Side-chain swaps in a minibinder against SRP19

The target was the signal recognition particle 19 kDa protein (SRP19) of an unclassified Methanosphaera, or possibly one domain of it: MKTIIWPVYINSEHTRGEGRRLSIEESVKDPKVREISQVLRKQKIEHQVEHSKSYPGSWWENSGYIIAERDDMTKIEFLRMIARLVKSSRITDKN

The starting design was a helical minibinder of 71 residues: GKMLNYNEMEIMFYKDFEEHADALRAQGDMRRLRRMSERWSRIFKEIERYVAANGGYISEELLLKYLKEAQ

Predicted structure:
């Protein structure tokens, strides 16, 4: 099923009122749509990136968003997986 | 009419917001963008509460009514 993912959903630098949906501990500092797309590609998950779009609760940021094909897990589980993979990719991308 | 689940509602809501927001961004009208974004954020919370209370669904007709109110 198609699922919209705003970077703010997993961003530890935003409040829940601004759009965060995971706990701060589960979240990532300033995640980018490029990073989310990269981990989705590695997981072979079909998705599309929309650049220069803003979440209403954090309208001052042009973060973009992703629409991904989610199977067999809840949206919260999916967001947690993405957050973990982005954190992991940052460690391996330290060059 | 058609019943939407949370994910379908979410996609439809944010795509409609972005259609309006794009016009304001292109004009550089940050005051109206802020006001619209605050209004849409409040309306989204109302829709979320309705969906939660309605078994996880909202009719497309009712969602369109909320989107018109947000404009």
């Amino acid at each position: 099923m198609k699922t919209i993912i705003w970077p703010v959903y997993i961003n530890s630098e935003h409040t829940r009122g601004e759009g965060r949906r995971l706990s701060i501990e589960e979240s990532v500092k300033d995640p980018k749509v490029r990073e989310i797309s990269q981990v989705l590609r590695k997981q072979k998950i079909e998705h599309q990136v929309e650049h220069s779009k803003s979440y209403p609760g954090s309208w001052w940021e042009n973060s973009g968003y992703i629409i991904a094909e989610r199977d067999d897990m809840t949206k919260i589980e999916f967001l947690r997986m993405i957050a973990r993979l982005v954190k992991s990719s940052r460690i391996t991308d330290k060059n | 009419g058609k019943m939407l689940n949370y994910n379908e509602m979410e996609i439809m809501f944010y795509k409609d917001f972005e259609e309006h927001a794009d016009a304001l961004r292109a004009q550089g009208d940050m005051r109206r963008l802020r006001r619209m974004s605050e209004r849409w954020s409040r309306i989204f919370k109302e829709i979320e509460r309705y969906v939660a209370a309605n078994g996880g669904y909202i009719s497309e007709e009712l969602l369109l009514k909320y989107l018109k109110e947000a404009q």

The site combined the target's first strand (Met1 to Ile4), nearby Trp6 and Tyr9, the positively charged Arg21 and Lys75, and a loop running through Lys53, Ser54, Tyr55, Pro56 and Trp59. The binder laid helix 1 across this surface, while helix 2 met the loop. Each round made one or two swaps in the best design so far. All structures and effects on binding described here were computed, and none was measured.

1. Phe17→Met, in helix 1, was predicted to leave the stability of the complex about the same. The phenylalanine had rested against the target's Pro56. Methionine kept that contact and added the target's Trp6, while the binder's Trp40 also reached the proline. A flexible hydrophobic chain apparently served about as well as a ring, and Phe17 stayed.

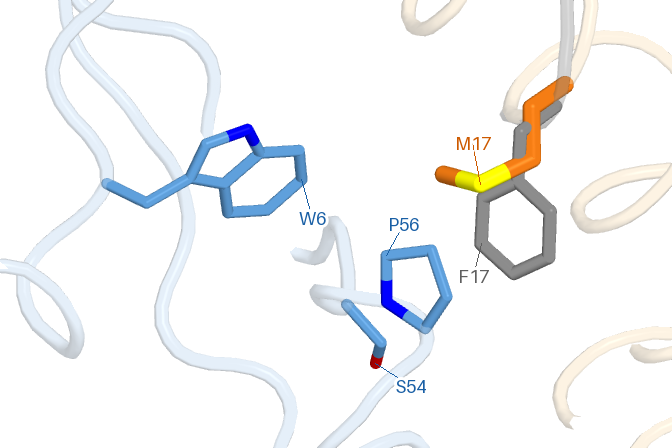
Phe17→Met, with the old side chain in gray, the new one in orange, and the target's Trp6, Ser54 and Pro56 in blue. These views use one predicted model apiece and draw its polar contacts as dashes; the text goes by what most predictions agree on, which may be fewer bonds.

2. Ile11→Val was predicted to destabilize the complex. Isoleucine at this helix 1 position lay against Lys2 and Ile4 of the target's first strand. Valine is one carbon smaller and may have filled the space less well, but the variant could not be placed reliably on the target, so that remained an inference. Ile11 was retained.

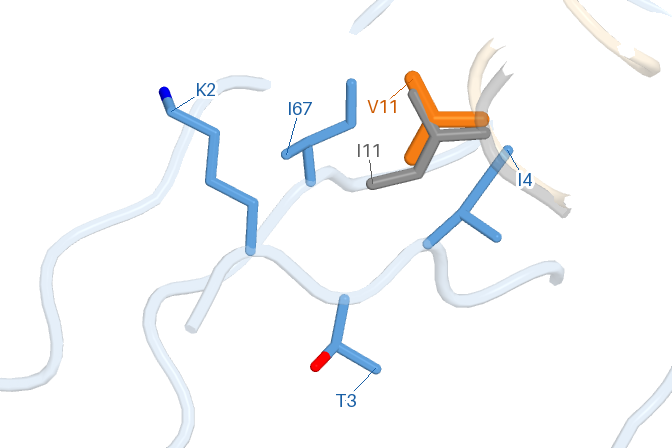
Ile11→Val beside the target's Lys2, Thr3, Ile4 and Ile67.

3. With Arg25→Glu, the prediction was a strong destabilization. The arginine, late in helix 1, had hydrogen-bonded to the target's Ser54. Glutamate is shorter, oppositely charged and unable to donate such a bond. Any of these differences could have mattered, but the modelled arrangement was too uncertain to say which, and the swap was dropped.

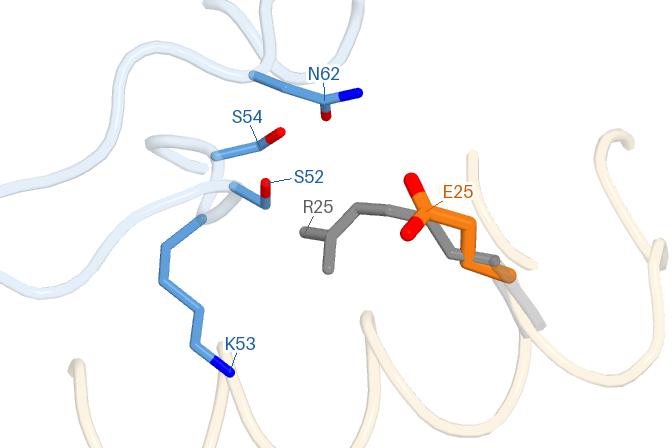
Arg25→Glu, with the variant laid onto the earlier design's pose, near the target's Ser52, Lys53, Ser54 and Asn62.

4. The pair Asp22→Glu/Arg25→Ile was predicted to destabilize the complex greatly. Both original residues tied helix 1 to the target's loop, the aspartate through a salt bridge to Lys53 and the arginine through its bond to Ser54. No dependable pose emerged for the variant. Losing the arginine again was a plausible cause, though the longer acid at position 22 could have contributed. The starting design remained the best so far.

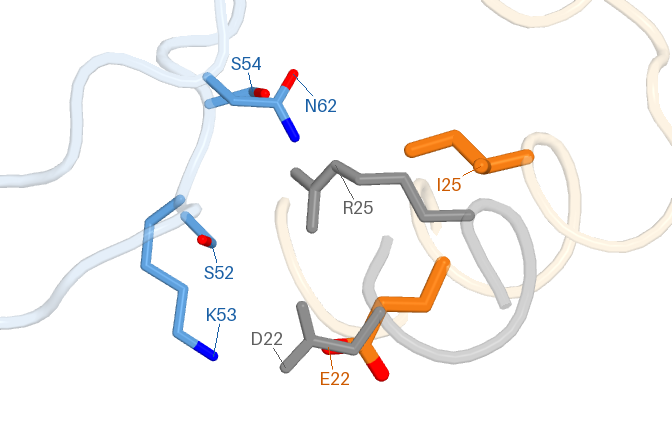
Asp22→Glu/Arg25→Ile with the target's Ser52, Lys53, Ser54 and Asn62.

5. Glu18→Asn was predicted to stabilize the complex strongly. From the middle of helix 1, glutamate had touched the target's Trp6, Lys53 and Ser54 and hydrogen-bonded to the Ser54 backbone. Asparagine kept that bond and the Lys53 contact. Elsewhere, the binder's Asn7 gained a hydrogen bond to the target's Arg70, and the binder's Arg25 gained one to the backbone of the target's Trp59. A shorter, neutral side chain may have let the whole helix settle better. This became the best design so far.

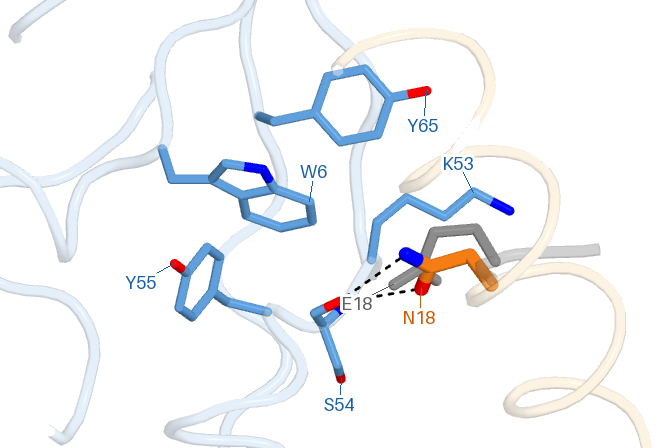
Glu18→Asn among the target's Trp6, Lys53, Ser54, Tyr55 and Tyr65.

6. A large destabilization was predicted for Tyr14→Trp. Both rings reached from helix 1 into the target's hydrophobic patch of Ile4, Trp6, Tyr55 and Pro56, although only tyrosine hydrogen-bonded to Tyr55. The binder's Asn7 also lost its bond to the target's Arg70, and the binder's Ile11 parted from the target's Ile67. These losses further along the helix suggested that the bulkier ring had nudged it out of place. Tyr14 stayed.

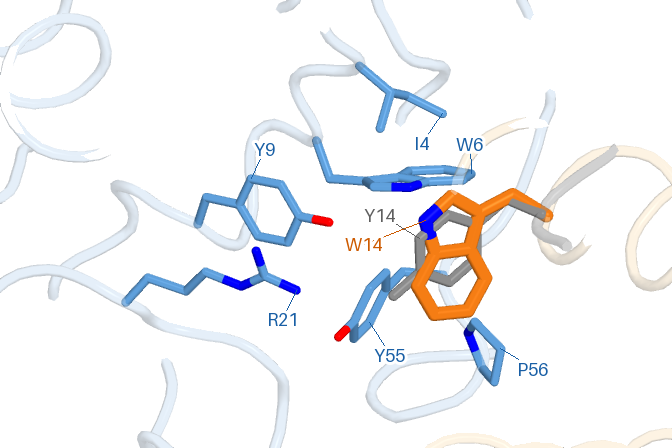
Tyr14→Trp with the target's Ile4, Trp6, Tyr9, Arg21, Tyr55 and Pro56.

7. Together, Asn7→Asp/Ser41→Asp were predicted to stabilize the complex. Early in helix 1, asparagine had offered a hydrogen bond to the target's Arg70. Aspartate formed salt bridges with the target's Arg70 and Lys75, lay against its Met1 and Thr3, and hydrogen-bonded to Thr3, which the binder's Ile11 now touched too. Position 41, in helix 2, only grazed the target before and after. Pairing an acid with basic neighbors seemed the likelier source of the gain, but neither swap was tested alone. Both were carried forward.

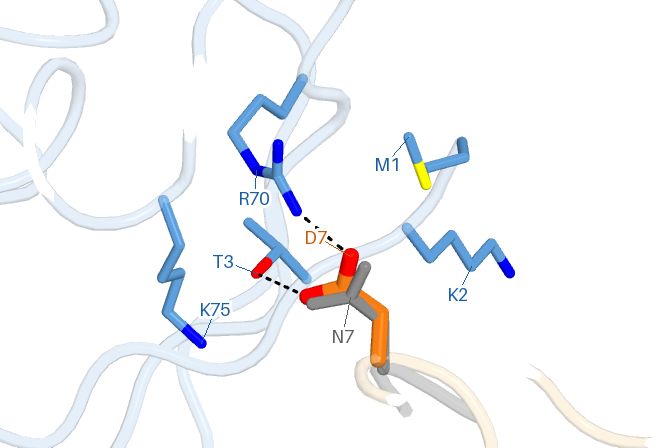
Asn7→Asp near the target's Met1, Lys2, Thr3, Arg70 and Lys75.

8. Tyr6→Trp/Ser37→Asn was predicted to destabilize the complex sharply. In helix 1, tyrosine had hydrogen-bonded to the target's Arg21, whereas tryptophan found no lasting partner. In helix 2, serine had touched the target's Pro56 and Trp59, and asparagine kept only Trp59. The binder's Glu10 also lost its contact with the target's Ile4 and its bond to Tyr9. The polar network around the start of helix 1 appeared to loosen, though either swap could have been responsible. Neither was kept.

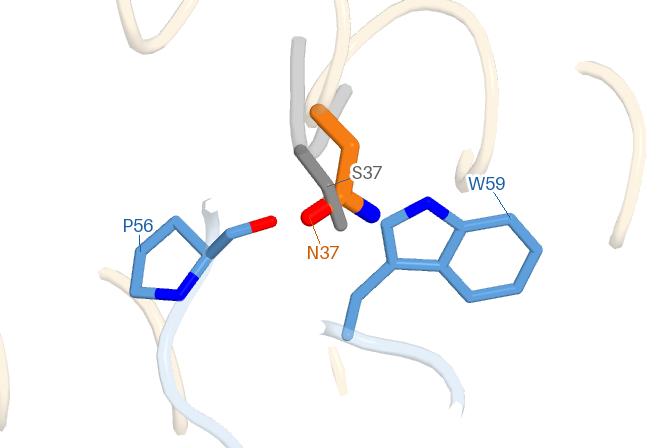
Ser37→Asn beside the target's Pro56 and Trp59.

9. Asp7→Gln/Asp22→Tyr came out as destabilizing in the prediction. Glutamine still touched the target's Met1 and hydrogen-bonded to its Lys75, but a neutral amide could not replace the salt bridges to Arg70 and Lys75. Tyrosine gave up the bridge to the target's Lys53 and made no consistent contact, while the binder's Ile11 slipped off the target's Thr3. Lost charge pairing at one or both positions was a reasonable explanation, and both aspartates stayed.

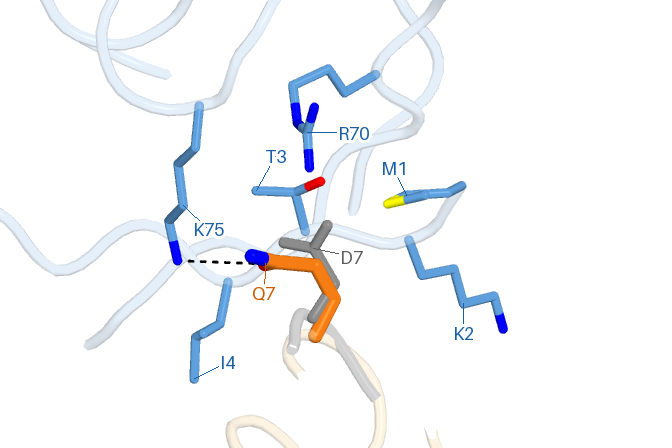
Asp7→Gln with the target's Met1, Lys2, Thr3, Ile4, Arg70 and Lys75.

10. For Asp7→Leu/Asp41→Glu, the predicted destabilization was large. Leucine lay against the target's Lys2 and Ile4, with none of the aspartate's polar bonds, and the longer glutamate pressed on the target's Pro56 and Gly57. Meanwhile the binder's Tyr6 and Glu10 both lost their bonds to the target's Arg21, and Glu10 its bond to the target's Tyr9. The new packing seemingly could not make up for the disrupted polar network, and the pair was set aside.

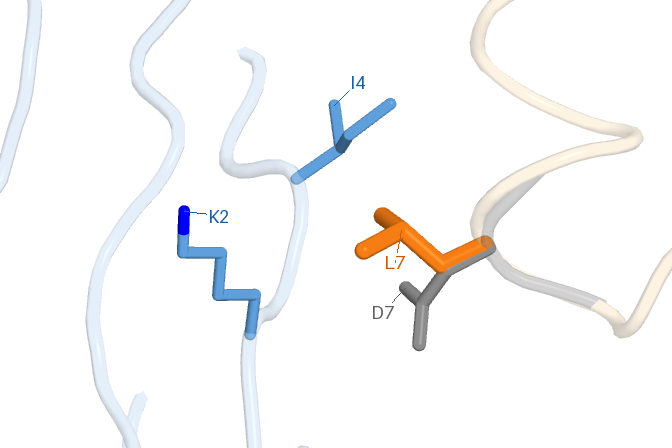
Asp7→Leu, with the old binder laid onto the new pose, beside the target's Lys2 and Ile4.

11. Arg34→Lys/Leu63→Phe made little difference to predicted stability. Lysine in helix 2 leaned on the target's Trp59 as arginine had, and position 63, in helix 3, had no persistent contact with the target in either form. The binder's Asp41 gained a contact with the target's Pro56, and the binder's Glu48 a salt bridge to the target's Arg21, without evident benefit. The best design so far was unchanged.

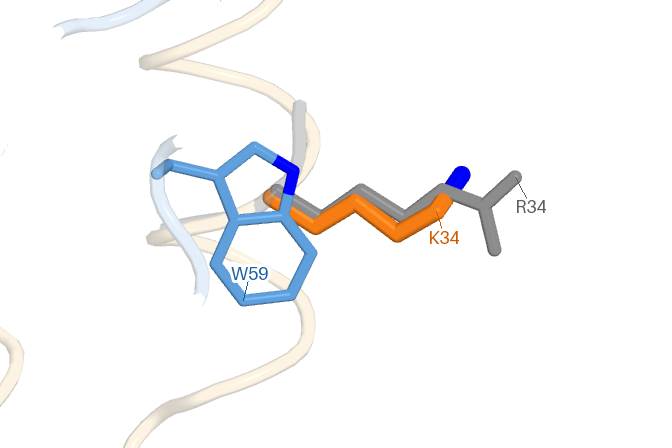
Arg34→Lys next to the target's Trp59.

12. Leu33→Ala/Asp41→Asn, both in helix 2, was predicted to destabilize the complex severely. Alanine still touched the target's Trp59, as leucine had, and asparagine, like aspartate, only brushed the target around Gly17, Pro56 and Gly57. The contacts did not explain so large an effect. Less hydrophobic cover for the tryptophan or the loss of a negative charge might have mattered. Both swaps were discarded.

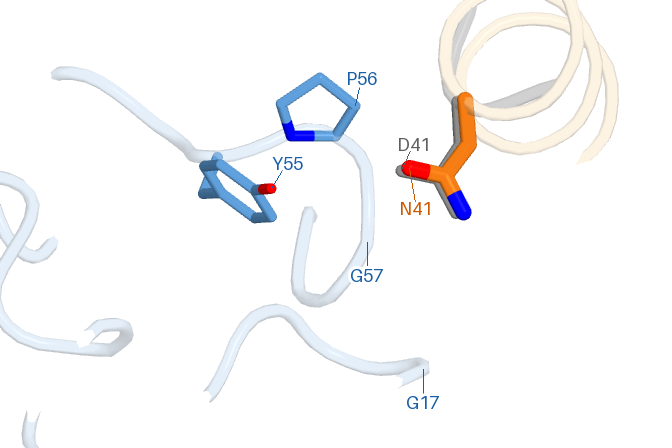
Asp41→Asn near the target's Gly17, Tyr55, Pro56 and Gly57.

13. The double swap Tyr14→Met/Phe17→Tyr was predicted to stabilize the complex. Methionine covered the target's Ile4, Trp6, Tyr55 and Pro56 without the old hydrogen bond to Tyr55. At position 17, phenylalanine had by now been touching the target's Ser54 and Pro56, and tyrosine kept Pro56. The binder's Arg25 settled against the target's Asn62, and the binder's Asp41 against the target's Pro56 and Gly57, while the binder's Ser37 left that proline. The helices may have fitted the loop better, though the credit could not be divided between the swaps. Both joined the best design so far.

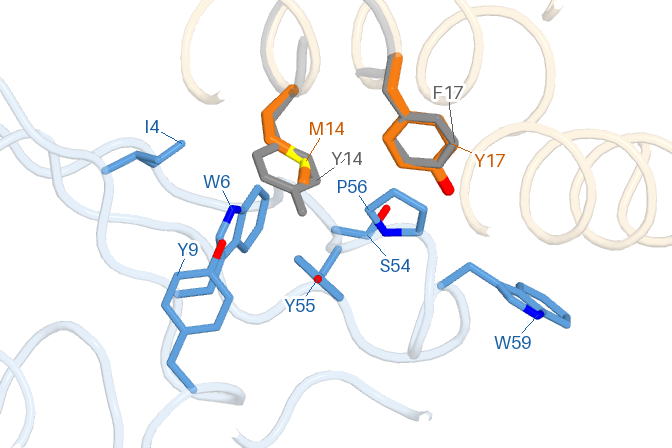
Tyr14→Met/Phe17→Tyr with the target's Ile4, Trp6, Tyr9, Ser54, Tyr55, Pro56 and Trp59.

14. Ile11→Thr/Arg25→Glu strongly destabilized the modelled complex. Isoleucine had nestled among the target's Lys2, Thr3, Ile4 and Ile67, but the smaller, polar threonine hardly reached Ile4. Arginine had hydrogen-bonded to the target's Ser54 and Asn62, whereas glutamate merely skimmed Ser52 and Asn62. New contacts elsewhere, including a backbone hydrogen bond between the binder's Ser37 and the target's Gly57, did not compensate. Rounds 2 and 3 suggested that both swaps could have hurt, and neither was kept.

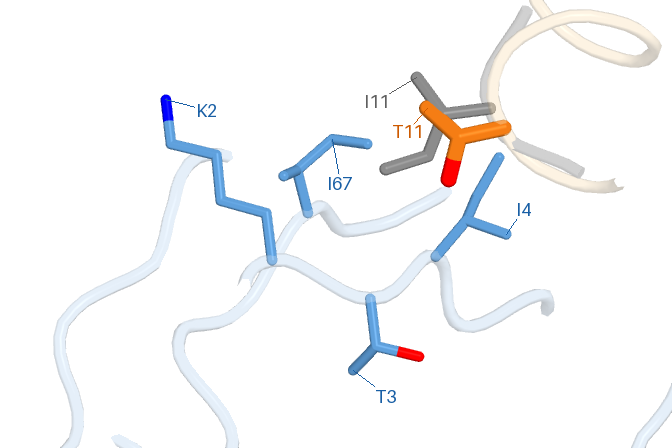
Ile11→Thr beside the target's Lys2, Thr3, Ile4 and Ile67.

15. Asn18→Trp was predicted to destabilize the complex by a wide margin. Tryptophan touched more of the target, spreading over Ile4, Trp6, Lys53 and Tyr65, but it gave up asparagine's hydrogen bond to the Ser54 backbone. The binder's Arg25 also stopped resting against the target's Asn62. A compact group that bonds to the backbone seemed to suit this spot better than a broad ring, so Asn18 remained.

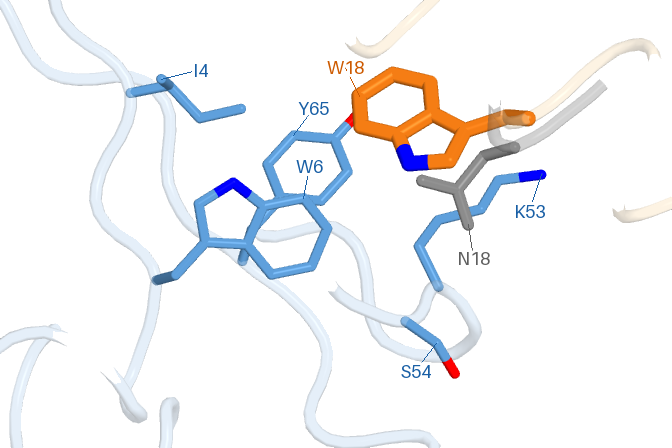
Asn18→Trp among the target's Ile4, Trp6, Lys53, Ser54 and Tyr65.

16. After Arg34→Trp, predicted stability was essentially unchanged. The new ring in helix 2 lay against the target's Trp59, as the arginine had. Along with the lysine of round 11, this suggested that various large side chains could supply the contact, charged or not. Arg34 stayed.

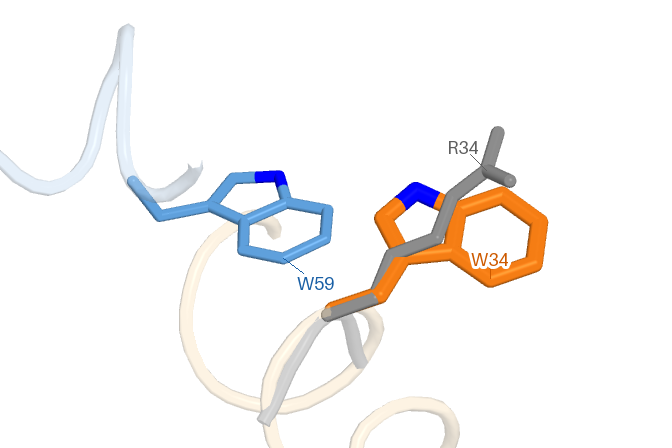
Arg34→Trp next to the target's Trp59.

17. Met14→Phe was predicted neither to stabilize nor to destabilize the complex appreciably. Phenylalanine met the same target residues as methionine: Ile4, Trp6, Tyr55 and Pro56. The binder's Ser37 regained the target's Pro56, while the binder's Arg25 lost its packing against the target's Asn62. The patch appeared to accept either hydrophobic side chain, and Met14 was retained.

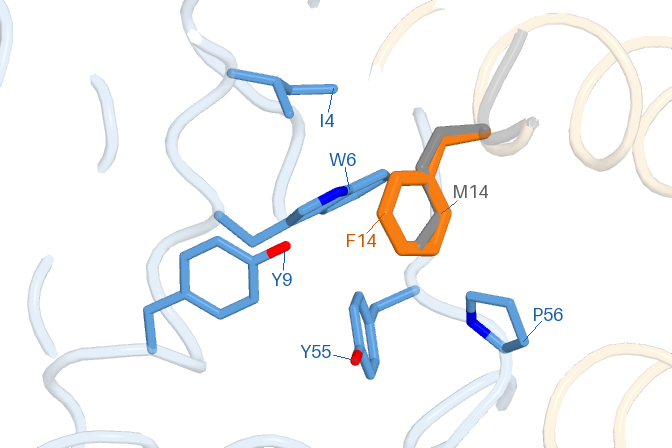
Met14→Phe with the target's Ile4, Trp6, Tyr9, Tyr55 and Pro56.

The best design overall came from round 13. It carried Asn7→Asp/Tyr14→Met/Phe17→Tyr/Glu18→Asn/Ser41→Asp and was predicted to form a far more stable complex than the starting design, with a confidently modelled interface.

Its sequence was: GKMLNYDEMEIMFMKDYNEHADALRAQGDMRRLRRMSERWDRIFKEIERYVAANGGYISEELLLKYLKEAQ

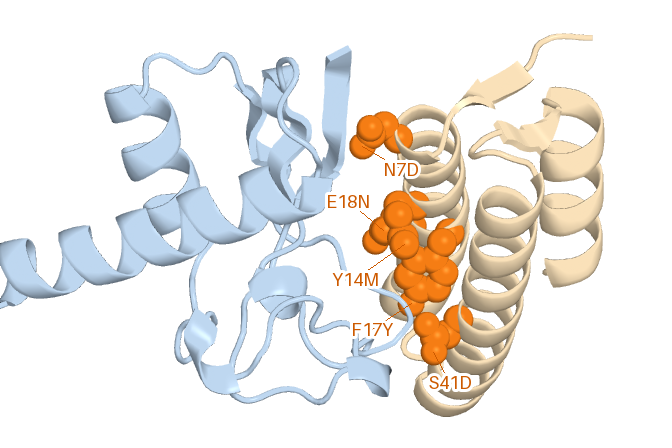
The whole final complex, with the target in pale blue, the binder in pale orange, and the side chains that differ from the start as orange spheres.

Against this target, the predictions favored an interface carried mainly by helix 1, with acids facing the target's basic residues. The binder's Asp7 paired with the target's Arg70 and Lys75, its Glu10 with the target's Arg21 and Lys75, and its Asp22 with the target's Lys53. The binder's Tyr6 added a hydrogen bond to the target's Arg21. Variants that gave up Tyr6, Asp7 or Asp22 fared worse, although each carried a second swap.

Along the rest of that helix, the predictions favored isoleucine at position 11 against the target's first strand, and methionine or phenylalanine at 14 on the hydrophobic patch. Position 17 accepted a ring or methionine against the target's Pro56. The target's loop was best met by a small, neutral asparagine at 18, the clearest predicted gain from a single swap, and by a long hydrogen-bond donor, arginine, at 25.

In helix 2, the favored arrangement set the binder's Leu33, Ser37 and a tolerant position 34 around the target's Trp59, with the binder's Asp41 against the target's Pro56 and Gly57. The binder's Lys45 and Glu48, never varied, reached the target's Gly17 backbone and Arg21, respectively. The predictions argued against tryptophan at 14 or 18, a smaller side chain at 11, an acid at 25, and shrinking Leu33 while neutralizing Asp41. Touching more of the target was not in itself enough to improve the predicted complex.